The target is the thioredoxin domain of human thioredoxin-related transmembrane protein 1.

Target sequence: RRSNVRVITDENWRELLEGDWMIEFYAPWCPACQNLQPEWESFAEWGEDLEVNIAKVDVTEQPGLSGRFIITALPTIYHCKDGEFRRYQGPRTKKDFINFISDKEW

The binder is an antibody Fv, with this starting sequence: VH: QVQLVQSGAEVKKPGASVKVSCKASGYTFDDGNINWMRQAPGQGLEWMGWIVLFAGFRTYADKFQGRVTFTLDTSISTAYMELSRLRSDDTAVYYCARLQLILFPIGIFWTIWGQGTLVTVSS VL: DVVMTQSPLSLPVTLGQPASISCRSSQSLLSDNGNLLLHWYLQKPGQSPQLLIYLASNRASGVPDRFSGSGSGTDFTLKISRVEAEDVGVYYCMQQLYEPLTFGQGTKLEIK

Here is the predicted structure of the unmutated complex.
């Protein structure tokens, strides 16, 4: 099945300038990132209904983006809207991601 | 040598606004971030938020949301912090800083701080 | 917000003697990938803060080896093996795992 997760890179990052985004910064070798993957993919299936774009950035392949944001741990998740971004600091489940967006907790 | 040089001290009345500048010296403004902190007289440090330099993405700490604005003028390598509706308890030294964390291959953290700007709010 | 609690808040020390400063966080600062996101700063009189220790235990460039940091989870310690006159100032711990970034109240080190 095709992923609903948008891949953001140093080449296409300008896409972040429009709309609402939930963005995961990750590394392929990171165990916590691997554990998050099914929840993130499942969350992304709700993106159209929530009017939010769900994305990921591979920090090992994107030095421009990795160096620009303060990435303090992996995974790091940001919500971004209208030039304002905020680190998501809640539980890493589909339910909690959906509630965060629905309740506008950002 | 690389430095962040801030604008001079300011005295303001309650209800006014203040805009503090933070200019990179010794090299051109590059990609990265500027964080803003403040320190009331005789008190500890308080984080106000940060701005990502390449596109102006910004985070404001909740305490300051609605009163603080971060902006950039990349043509002169300068970041700005503007605080509105000033009150006497906004009297503090305001700092800009680059906080640089590099996680790979090993974790490295280093910082550059501006010299601070005293803002005094009094009637 | 993560509360950072330092003790003592005032630390008078005799030159040449050791000093120890404690910092406790209200939440674990251990990231999922094993980093402790706790840093120590020294603010000397009349100066902006300068980094001493990063990621709990690593000395910043130019910091003498008499400074050391340790800790786990929620409890962190900064030690100075032999205090010198240049060590006077206010020491802050800072956490960087959670937003907002938060600092301890500060520990003022003075020479007796």
């Amino acid at each position: 099945r095709r992923s609903n997760v948008r891949v953001i890179t140093d080449e296409n990052w300008r896409e972040l300038l429009e709309g609402d985004w939930m963005i995961e910064f990750y590394a392929p070798w990171c165990p916590a990132c691997q554990n998050l993957q099914p929840e993130w993919e499942s969350f992304a299936e709700w993106g159209e209904d929530l009017e939010v774009n769900i994305a990921k950035v591979d920090v090992t392949e994107q030095p421009g983006l990795s160096g620009r944001f303060i990435i303090t741990a992996l995974p790091t998740i940001y919500h971004c809207k209208d030039g304002e971004f905020r680190r998501y600091q809640g539980p890493r489940t589909k339910k909690d991601f959906i509630n965060f967006i629905s309740d506008k907790e950002w | 040598q690389v430095q962040l040089v801030q604008s001079g001290a300011e005295v303001k009345k309650p209800g006014a606004s203040v805009k503090v500048s933070c200019k990179a010296s010794g090299y051109t403004f590059d990609d990265g971030n500027i964080n803003w902190m403040r320190q009331a007289p005789g008190q500890g440090l308080e984080w106000m938020g940060w701005i990502v330099l390449f596109a102006g993405f910004r985070t404001y700490a909740d305490k300051f949301q609605g009163r603080v604005t971060f902006t950039l003028d990349t043509s002169i390598s300068t970041a700005y912090m503007e605080l509105s509706r000033l009150r006497s308890d906004d009297t503090a030294v305001y700092y800009c800083a680059r906080l640089q964390l590099i996680l790979f291959p090993i974790g490295i953290f280093w910082t550059i701080w501006g010299q601070g700007t005293l803002v005094t709010v009094s009637s | 917000d993560v509360v950072m609690t330092q003790s003592p808040l005032s630390l008078p020390v005799t030159l040449g003697q050791p000093a120890s400063i404690s910092c406790r966080s209200s939440q674990s600062l251990l990231s999922d990938n094993g980093n402790l996101l706790l840093h120590w700063y020294l603010q000397k009189p009349g100066q902006s803060p300068q980094l001493l220790i990063y990621l709990a235990s690593n000395r910043a460039s130019g910091v003498p080896d008499r400074f050391s940091g340790s800790g786990s989870g929620t409890d962190f310690t900064l030690k100075i093996s032999r205090v010198e006159a240049e060590d006077v100032g206010v020491y802050y711990c800072m956490q960087q795992l959670y937003e907002p970034l938060t600092f301890g109240q500060g520990t003022k080190l003075e020479i007796k």

Numbering is sequential along each chain. The target site includes a hydrophobic patch around Trp13, Phe69 and Phe85, a loop running through Ile70 to Leu74, and a strand from Glu84 to Arg87. All structures and outcomes here are computed predictions rather than measurements. Each trial alters the best design so far, called the template.

## Trial 1

Heavy-chain leucine 101 goes to serine, heavy-chain isoleucine 102 to threonine, and light-chain asparagine 33 to aspartate. The leucine rests on target Thr72, the isoleucine has no steady contact, and the asparagine grazes Ala73 and Leu74.

Against the starting design, predicted binding is better, and this becomes the template. Heavy-chain Ser101 and light-chain Asp33 hydrogen-bond to the target backbone at Ile71 and Leu74 respectively, while heavy-chain Thr102 only brushes the loop. Heavy-chain Leu103 adds a backbone bond to target Ile71. Polar partners probably suit this exposed backbone, though no single change can be credited.

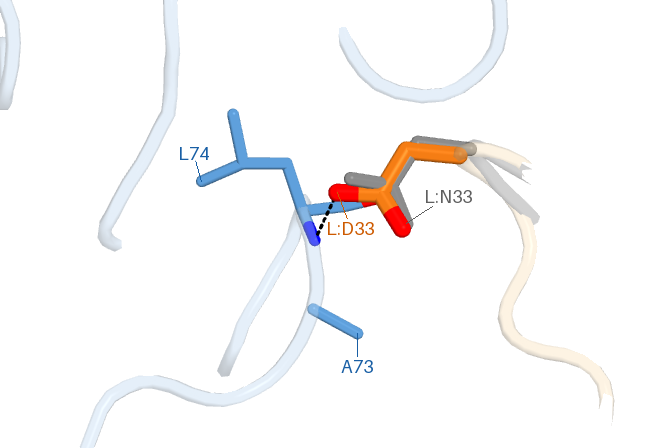
Light-chain asparagine 33 (gray) to aspartate (orange), with target Ala73 and Leu74 (blue). Only one of the repeated predictions is pictured each time, with dashes for its possible hydrogen bonds; a bond that most other predictions lack is treated as absent in the text.

## Trial 2

Heavy-chain threonine 102 goes to methionine and leucine 103 to threonine; light-chain aspartate 33 goes to methionine and glutamate 99 to asparagine. The first three lie along the target loop, and the glutamate forms a salt bridge with target Arg87.

Under these changes, predicted affinity falls sharply. No reliable complex emerges, so disruption at the loop and strand is only a possible explanation.

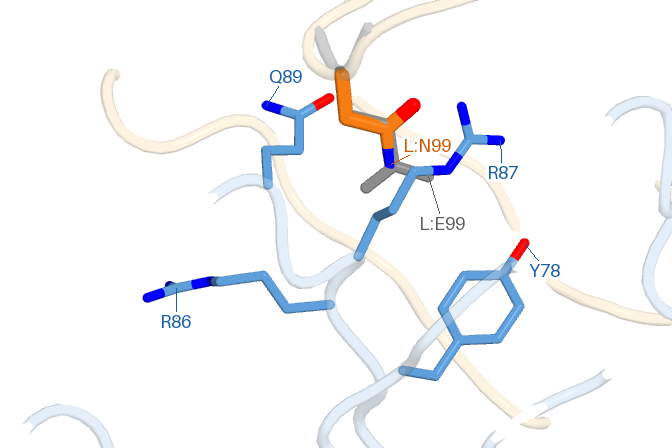
Light-chain glutamate 99 to asparagine, with target Tyr78, Arg87 and Gln89.

## Trial 3

Heavy-chain glycine 32 goes to tyrosine, asparagine 33 to tryptophan and valine 52 to glutamate, alongside light-chain aspartate 33 to methionine. On the target, the glycine skims Arg68, the asparagine meets Ile70, the valine touches Arg68, Phe69 and Phe85, and the aspartate bonds to Leu74.

The short version: likely much worse binding. The antibody cannot be placed with confidence. Crowding, or a charge beside the target's aromatic rings, may be responsible.

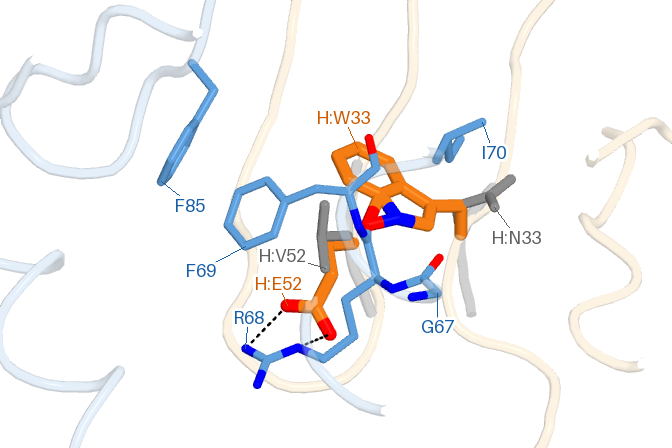
Heavy-chain asparagine 33 to tryptophan and valine 52 to glutamate, with target Arg68, Phe69, Ile70 and Phe85.

## Trial 4

Heavy-chain aspartate 31 goes to glutamate, asparagine 33 to alanine and glutamine 100 to valine. The aspartate grazes target Arg68, the asparagine touches Ile70, and the glutamine has no regular partner.

The variant is predicted to bind about as well as the template, which stays. Heavy-chain Ala33 still meets target Ile70, suggesting that this contact needs no amide. New packing on the loop may offset contacts lost at target Phe69 and Ile71.

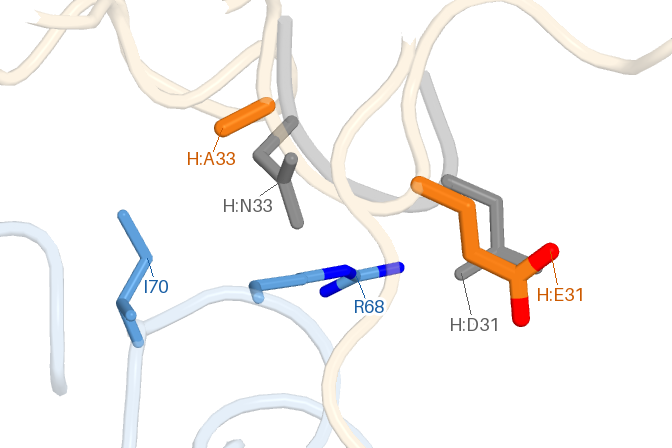
Heavy-chain asparagine 33 to alanine and aspartate 31 to glutamate, with target Arg68 and Ile70.

## Trial 5

Heavy-chain aspartate 31 goes to glycine, with light-chain serine 31 to alanine and glutamine 96 to serine. The first two brush target Arg68 and Ala73 respectively. The glutamine lies against target Thr72 and bonds to it through its own backbone.

Compared with the template, modelled binding is far worse. There is no dependable structure to show which change is responsible.

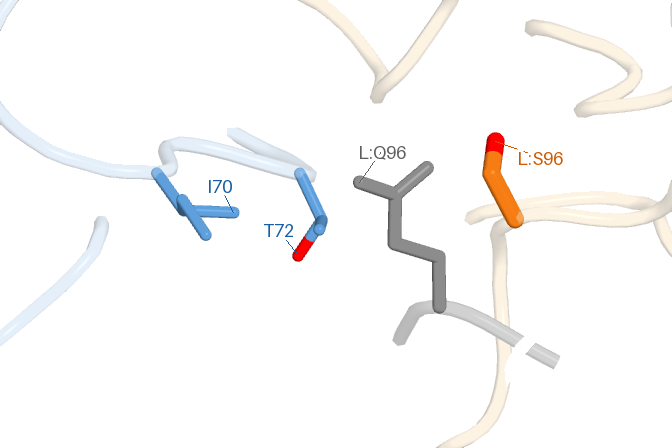
Light-chain glutamine 96 to serine, with target Ile70 and Thr72.

## Trial 6

Heavy-chain alanine 55 goes to tyrosine and threonine 59 to valine, with light-chain leucine 97 to isoleucine. The alanine touches target Trp13, the threonine bonds to the Phe85 backbone, and the leucine's backbone bonds to Arg87.

Computed affinity goes down. Heavy-chain Tyr55 reaches more of the hydrophobic patch, but the antibody shifts and heavy-chain Trp50 loses target Ile70 and Phe85. Valine also lacks threonine's hydrogen-bonding hydroxyl. These losses plausibly outweigh the added packing.

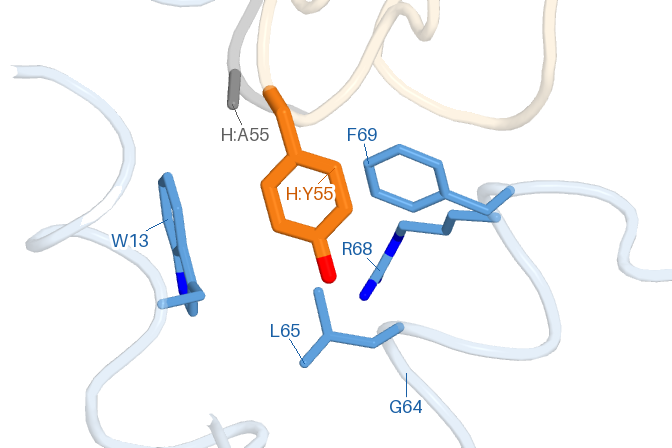
Heavy-chain alanine 55 to tyrosine, with target Trp13, Leu65, Arg68 and Phe69.

## Trial 7

Heavy-chain aspartate 30 goes to tryptophan, aspartate 31 to glutamate, phenylalanine 54 to glutamate and leucine 103 to aspartate. Both original aspartates skim target Arg68. The phenylalanine covers Trp13, Arg68 and Phe69, and the leucine meets Val59, Ile71 and Leu74.

In short: likely no change in binding, so the template stays. Heavy-chain Glu54 and Asp103 have no steady contacts, but heavy-chain Leu99 and Ile106 settle onto the target loop, perhaps compensating.

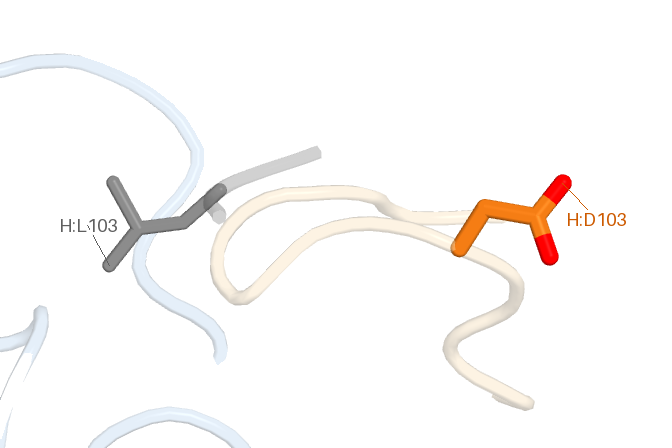
Heavy-chain leucine 103 to aspartate, with the old binder overlaid on the new pose and no target residue near enough to draw.

## Trial 8

Heavy-chain asparagine 33 goes to alanine and serine 101 to histidine, with light-chain serine 31 to alanine. In that order, the originals touch target Ile70, bond to the Ile71 backbone and graze Ala73.

This variant is predicted to be a far worse binder than the template, with no trustworthy placement. The first change is tolerated in trial 4, so suspicion falls on histidine's bulk or on the light-chain alanine shared with trial 5.

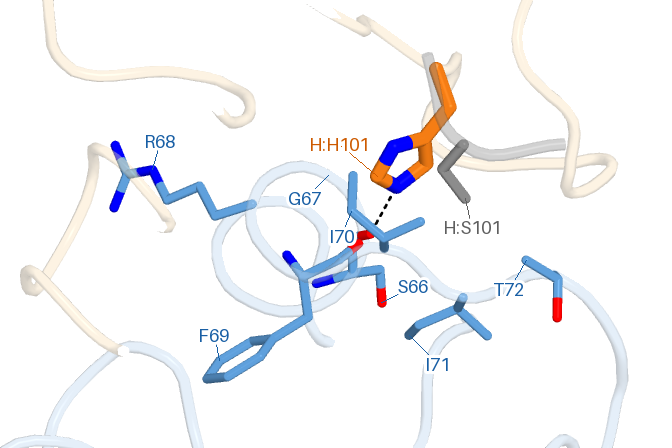
Heavy-chain serine 101 to histidine, with target Ser66 through Thr72.

## Trial 9

Heavy-chain glycine 32 goes to glutamine, tryptophan 50 to tyrosine and threonine 102 to asparagine. The tryptophan spans target Phe69, Ile70 and Phe85, while the others make only glancing contact.

Set against the template, predicted binding is far worse. The complex is too uncertain to read, but a smaller ring may cover the patch poorly, or glutamine may not fit where glycine does.

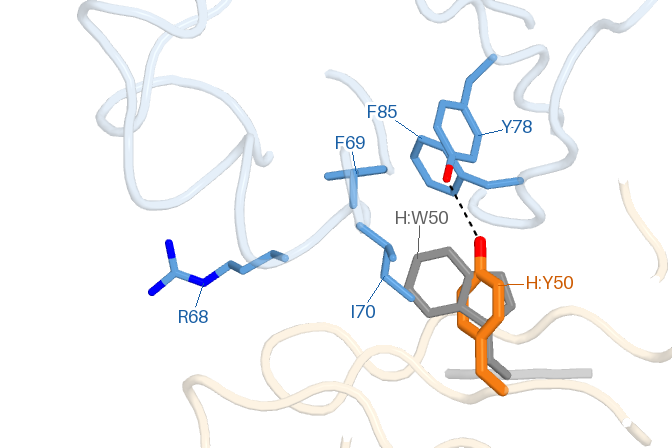
Heavy-chain tryptophan 50 to tyrosine, with target Phe69, Ile70, Tyr78 and Phe85.

## Trial 10

Heavy-chain phenylalanine 57 goes to asparagine, with light-chain aspartate 33 to tyrosine and tyrosine 98 to glutamine. The phenylalanine nestles among target residues including Trp13, Leu16, Leu17, Phe69 and Phe85. The aspartate bonds to Leu74, and the original tyrosine rests on Gln89.

Expected affinity drops steeply, and no convincing complex forms. A polar amide probably suits that hydrophobic patch poorly, although the light-chain changes could also contribute.

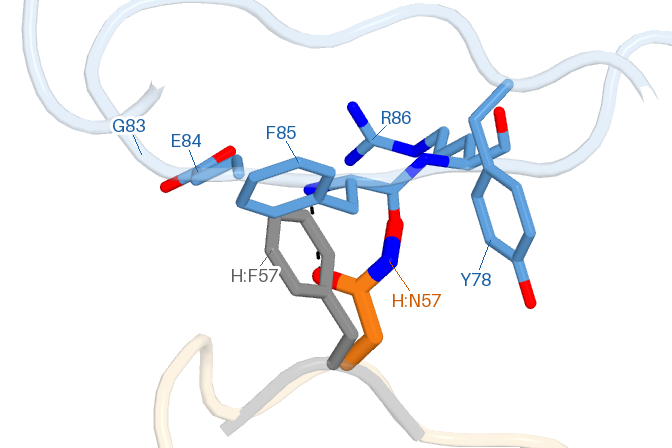
Heavy-chain phenylalanine 57 to asparagine, with the old binder overlaid on the new pose near target Tyr78, Gly83 and Phe85.

## Trial 11

Heavy-chain valine 52 goes to leucine and glycine 56 to serine, with light-chain glutamate 99 to tryptophan. The valine contacts target Arg68, Phe69 and Phe85, the glycine brushes Gly83, and the glutamate pairs with Arg87.

The short version: binding is likely unchanged, and the template stays. Heavy-chain Leu52 trades target Arg68 for Ile70. Light-chain Trp99 lies across target Tyr78 and Phe85 to Arg87, so broad packing may replace the lost salt bridge.

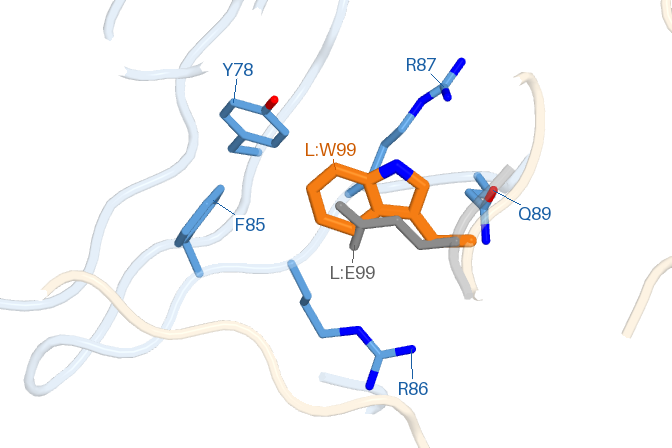
Light-chain glutamate 99 to tryptophan, with target Tyr78, Phe85, Arg86 and Arg87.

## Trial 12

Heavy-chain alanine 55 goes to serine, serine 101 to alanine and threonine 111 to serine, while light-chain aspartate 33 returns to asparagine. The original alanine touches target Trp13, the serine and aspartate bond to the loop backbone, and the threonine has no steady contact.

The variant is modelled as matching the template, which is retained. Heavy-chain Ala101 loses its hydrogen bond, but light-chain Asn33 keeps the one to target Leu74. Neither that hydroxyl nor the negative charge appears essential here.

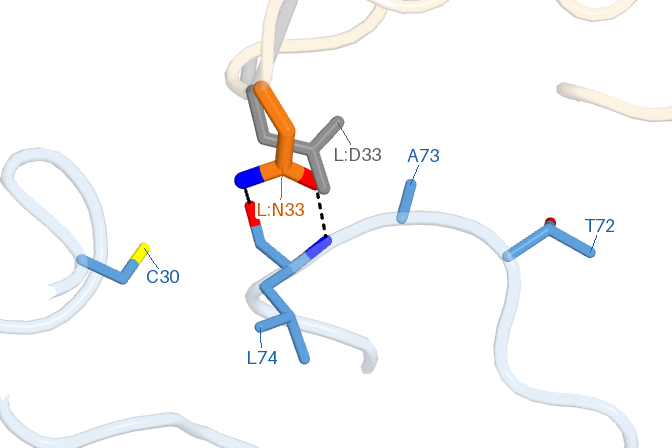
Light-chain aspartate 33 to asparagine, with target Thr72, Ala73 and Leu74.

## Trial 13

Heavy-chain tryptophan 50 goes to isoleucine and phenylalanine 54 to leucine, with light-chain tyrosine 98 to threonine. The heavy-chain rings cover the hydrophobic patch, and the tyrosine meets target Gln89.

Relative to the template, computed binding is worse. Heavy-chain Ile50 only grazes target Phe85, and heavy-chain Leu54 loses Phe69, although light-chain Thr98 hydrogen-bonds to Gln89. A salt bridge to target Arg86 also disappears. Reduced aromatic coverage is a plausible cause.

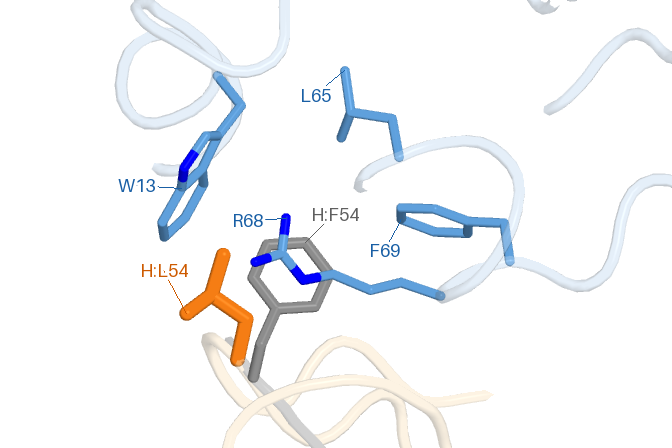
Heavy-chain phenylalanine 54 to leucine, with target Trp13, Arg68 and Phe69.

## Trial 14

Heavy-chain valine 52 goes to leucine and leucine 99 to glutamine, with light-chain glutamine 96 to asparagine. The valine touches target Arg68, Phe69 and Phe85, the original leucine skims Ile70, and the light-chain glutamine contacts Thr72.

Predicted affinity goes up, and this becomes the template. Heavy-chain Leu52 reaches target Ile70, heavy-chain Gln99 has no steady partner, and the backbone of light-chain Asn96 bonds to target Arg87. Trial 11 includes the same leucine without a gain, so the accompanying changes probably matter.

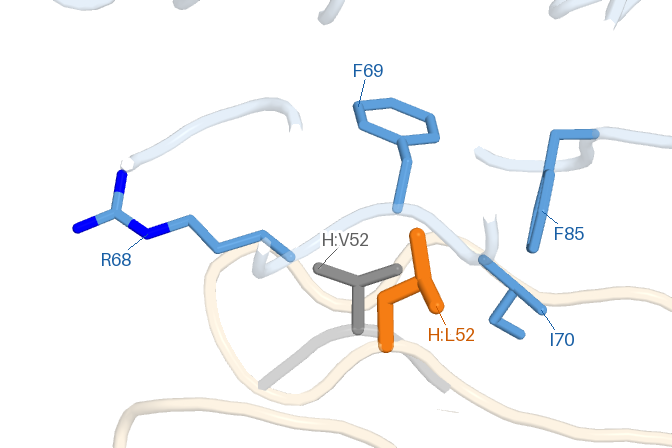
Heavy-chain valine 52 to leucine, with target Arg68, Phe69, Ile70 and Phe85.

## Trial 15

Heavy-chain phenylalanine 57 goes to leucine and threonine 111 to serine; light-chain aspartate 33 goes to asparagine and asparagine 96 to histidine. The phenylalanine occupies the hydrophobic patch, the threonine lacks a partner, and the light-chain pair bond to target Leu74 and Arg87.

In brief: likely no change in binding, leaving the template in place. Both light-chain bonds fade. Heavy-chain Leu57 loses target Leu16 and Leu17 but keeps Phe69 and Phe85, suggesting that a nonaromatic hydrophobic residue can serve here.

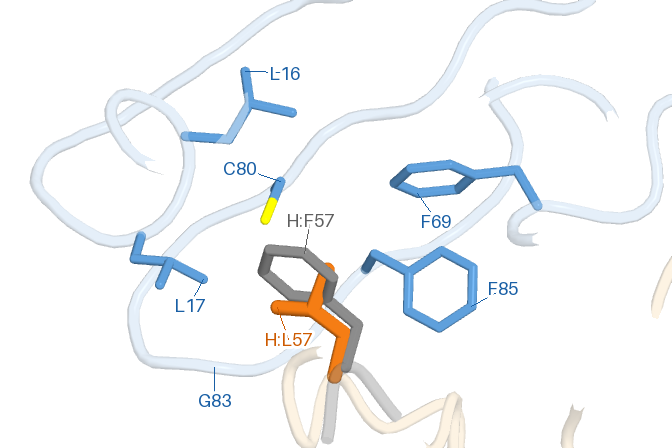
Heavy-chain phenylalanine 57 to leucine, with target Leu16, Leu17, Phe69 and Phe85.

## Trial 16

Heavy-chain isoleucine 106 goes to tyrosine and glycine 107 to phenylalanine; light-chain leucine 36 goes to asparagine and leucine 101 to tyrosine. None of the originals consistently touches the target.

The variant is predicted to be a better binder and becomes the template. Heavy-chain Tyr106 lies against target Val59 and Ile71, the other new rings make glancing contacts, and light-chain Asn36 makes no steady one. Longer reach onto hydrophobic surface may explain the gain, despite a lost salt bridge to target Arg87.

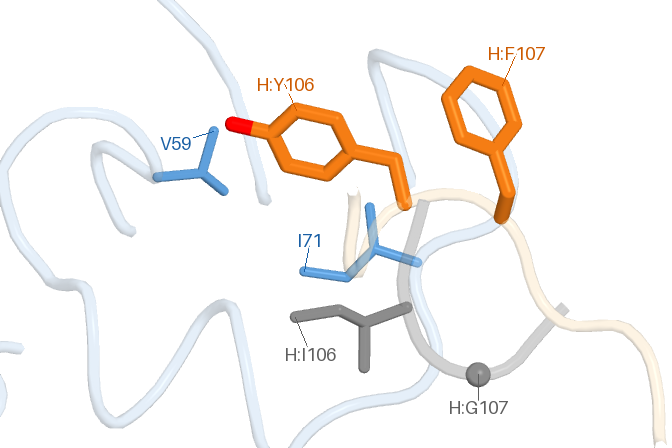
Heavy-chain isoleucine 106 to tyrosine and glycine 107 to phenylalanine, with the old binder overlaid on the new pose near target Val59 and Ile71.

## Trial 17

Heavy-chain aspartate 31 goes to glutamate, glutamine 100 to valine and tryptophan 110 to glutamate. Only the aspartate has a steady contact, now a salt bridge with target Arg68.

Against the template, predicted binding is worse. The bridge disappears, and heavy-chain Trp50 and Leu52 lose target Ile70, which the valine merely brushes. The first two changes are tolerated in trial 4, so the newer bridge may matter, or the replaced tryptophan may support the antibody's own structure.

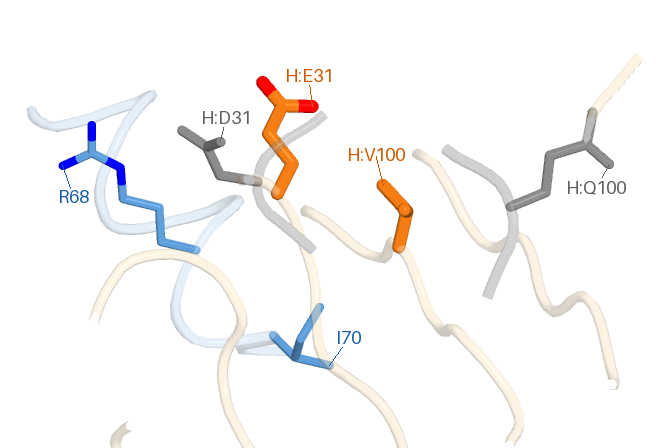
Heavy-chain aspartate 31 to glutamate and glutamine 100 to valine, with target Arg68 and Ile70.

## The resulting design

The best design comes from trial 16 and also carries the changes of trials 1 and 14. Its predicted binding is far better than that of the start.

Final sequence: VH: QVQLVQSGAEVKKPGASVKVSCKASGYTFDDGNINWMRQAPGQGLEWMGWILLFAGFRTYADKFQGRVTFTLDTSISTAYMELSRLRSDDTAVYYCARQQSTLFPYFIFWTIWGQGTLVTVSS VL: DVVMTQSPLSLPVTLGQPASISCRSSQSLLSDDGNNLLHWYLQKPGQSPQLLIYLASNRASGVPDRFSGSGSGTDFTLKISRVEAEDVGVYYCMQNLYEPYTFGQGTKLEIK

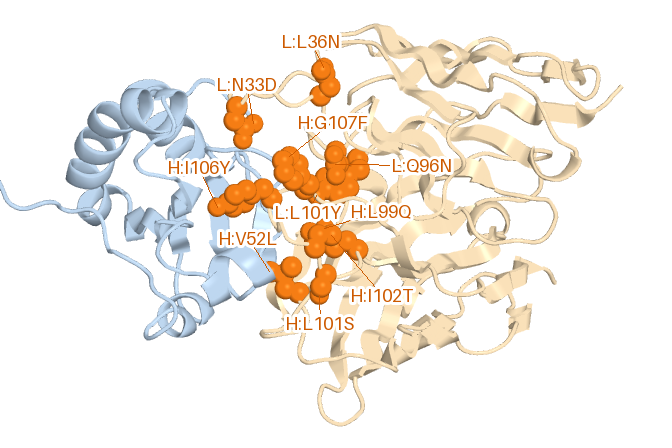
The final complex, with the target pale blue, the binder pale orange and side chains that differ from the start as orange spheres.

The predictions favor hydrophobic coverage of target Trp13, Phe69, Ile70 and Phe85. In the heavy chain, this means tryptophan at 50, leucine or valine at 52, and phenylalanine or leucine at 57, with Tyr106 extending coverage to target Val59 and Ile71. Heavy-chain Phe54 joins in but appears replaceable.

They also favor polar partners around that patch. Heavy-chain Arg58 and Thr59 bond to the target backbone between Asp82 and Phe85, and aspartate or asparagine at light-chain 33 can bond to target Leu74. Heavy-chain Asp31, heavy-chain Asp62 and light-chain Asp32 pair with target Arg68, Arg86 and Arg92 respectively.

The predictions disfavor designs that replace heavy-chain Gly32 or Trp50, put a polar residue at heavy-chain 57, or place a ring at heavy-chain 55 or 101. The same holds for alanine at light-chain 31 and methionine or tyrosine at light-chain 33. Because every trial combines changes, each of these preferences remains an inference.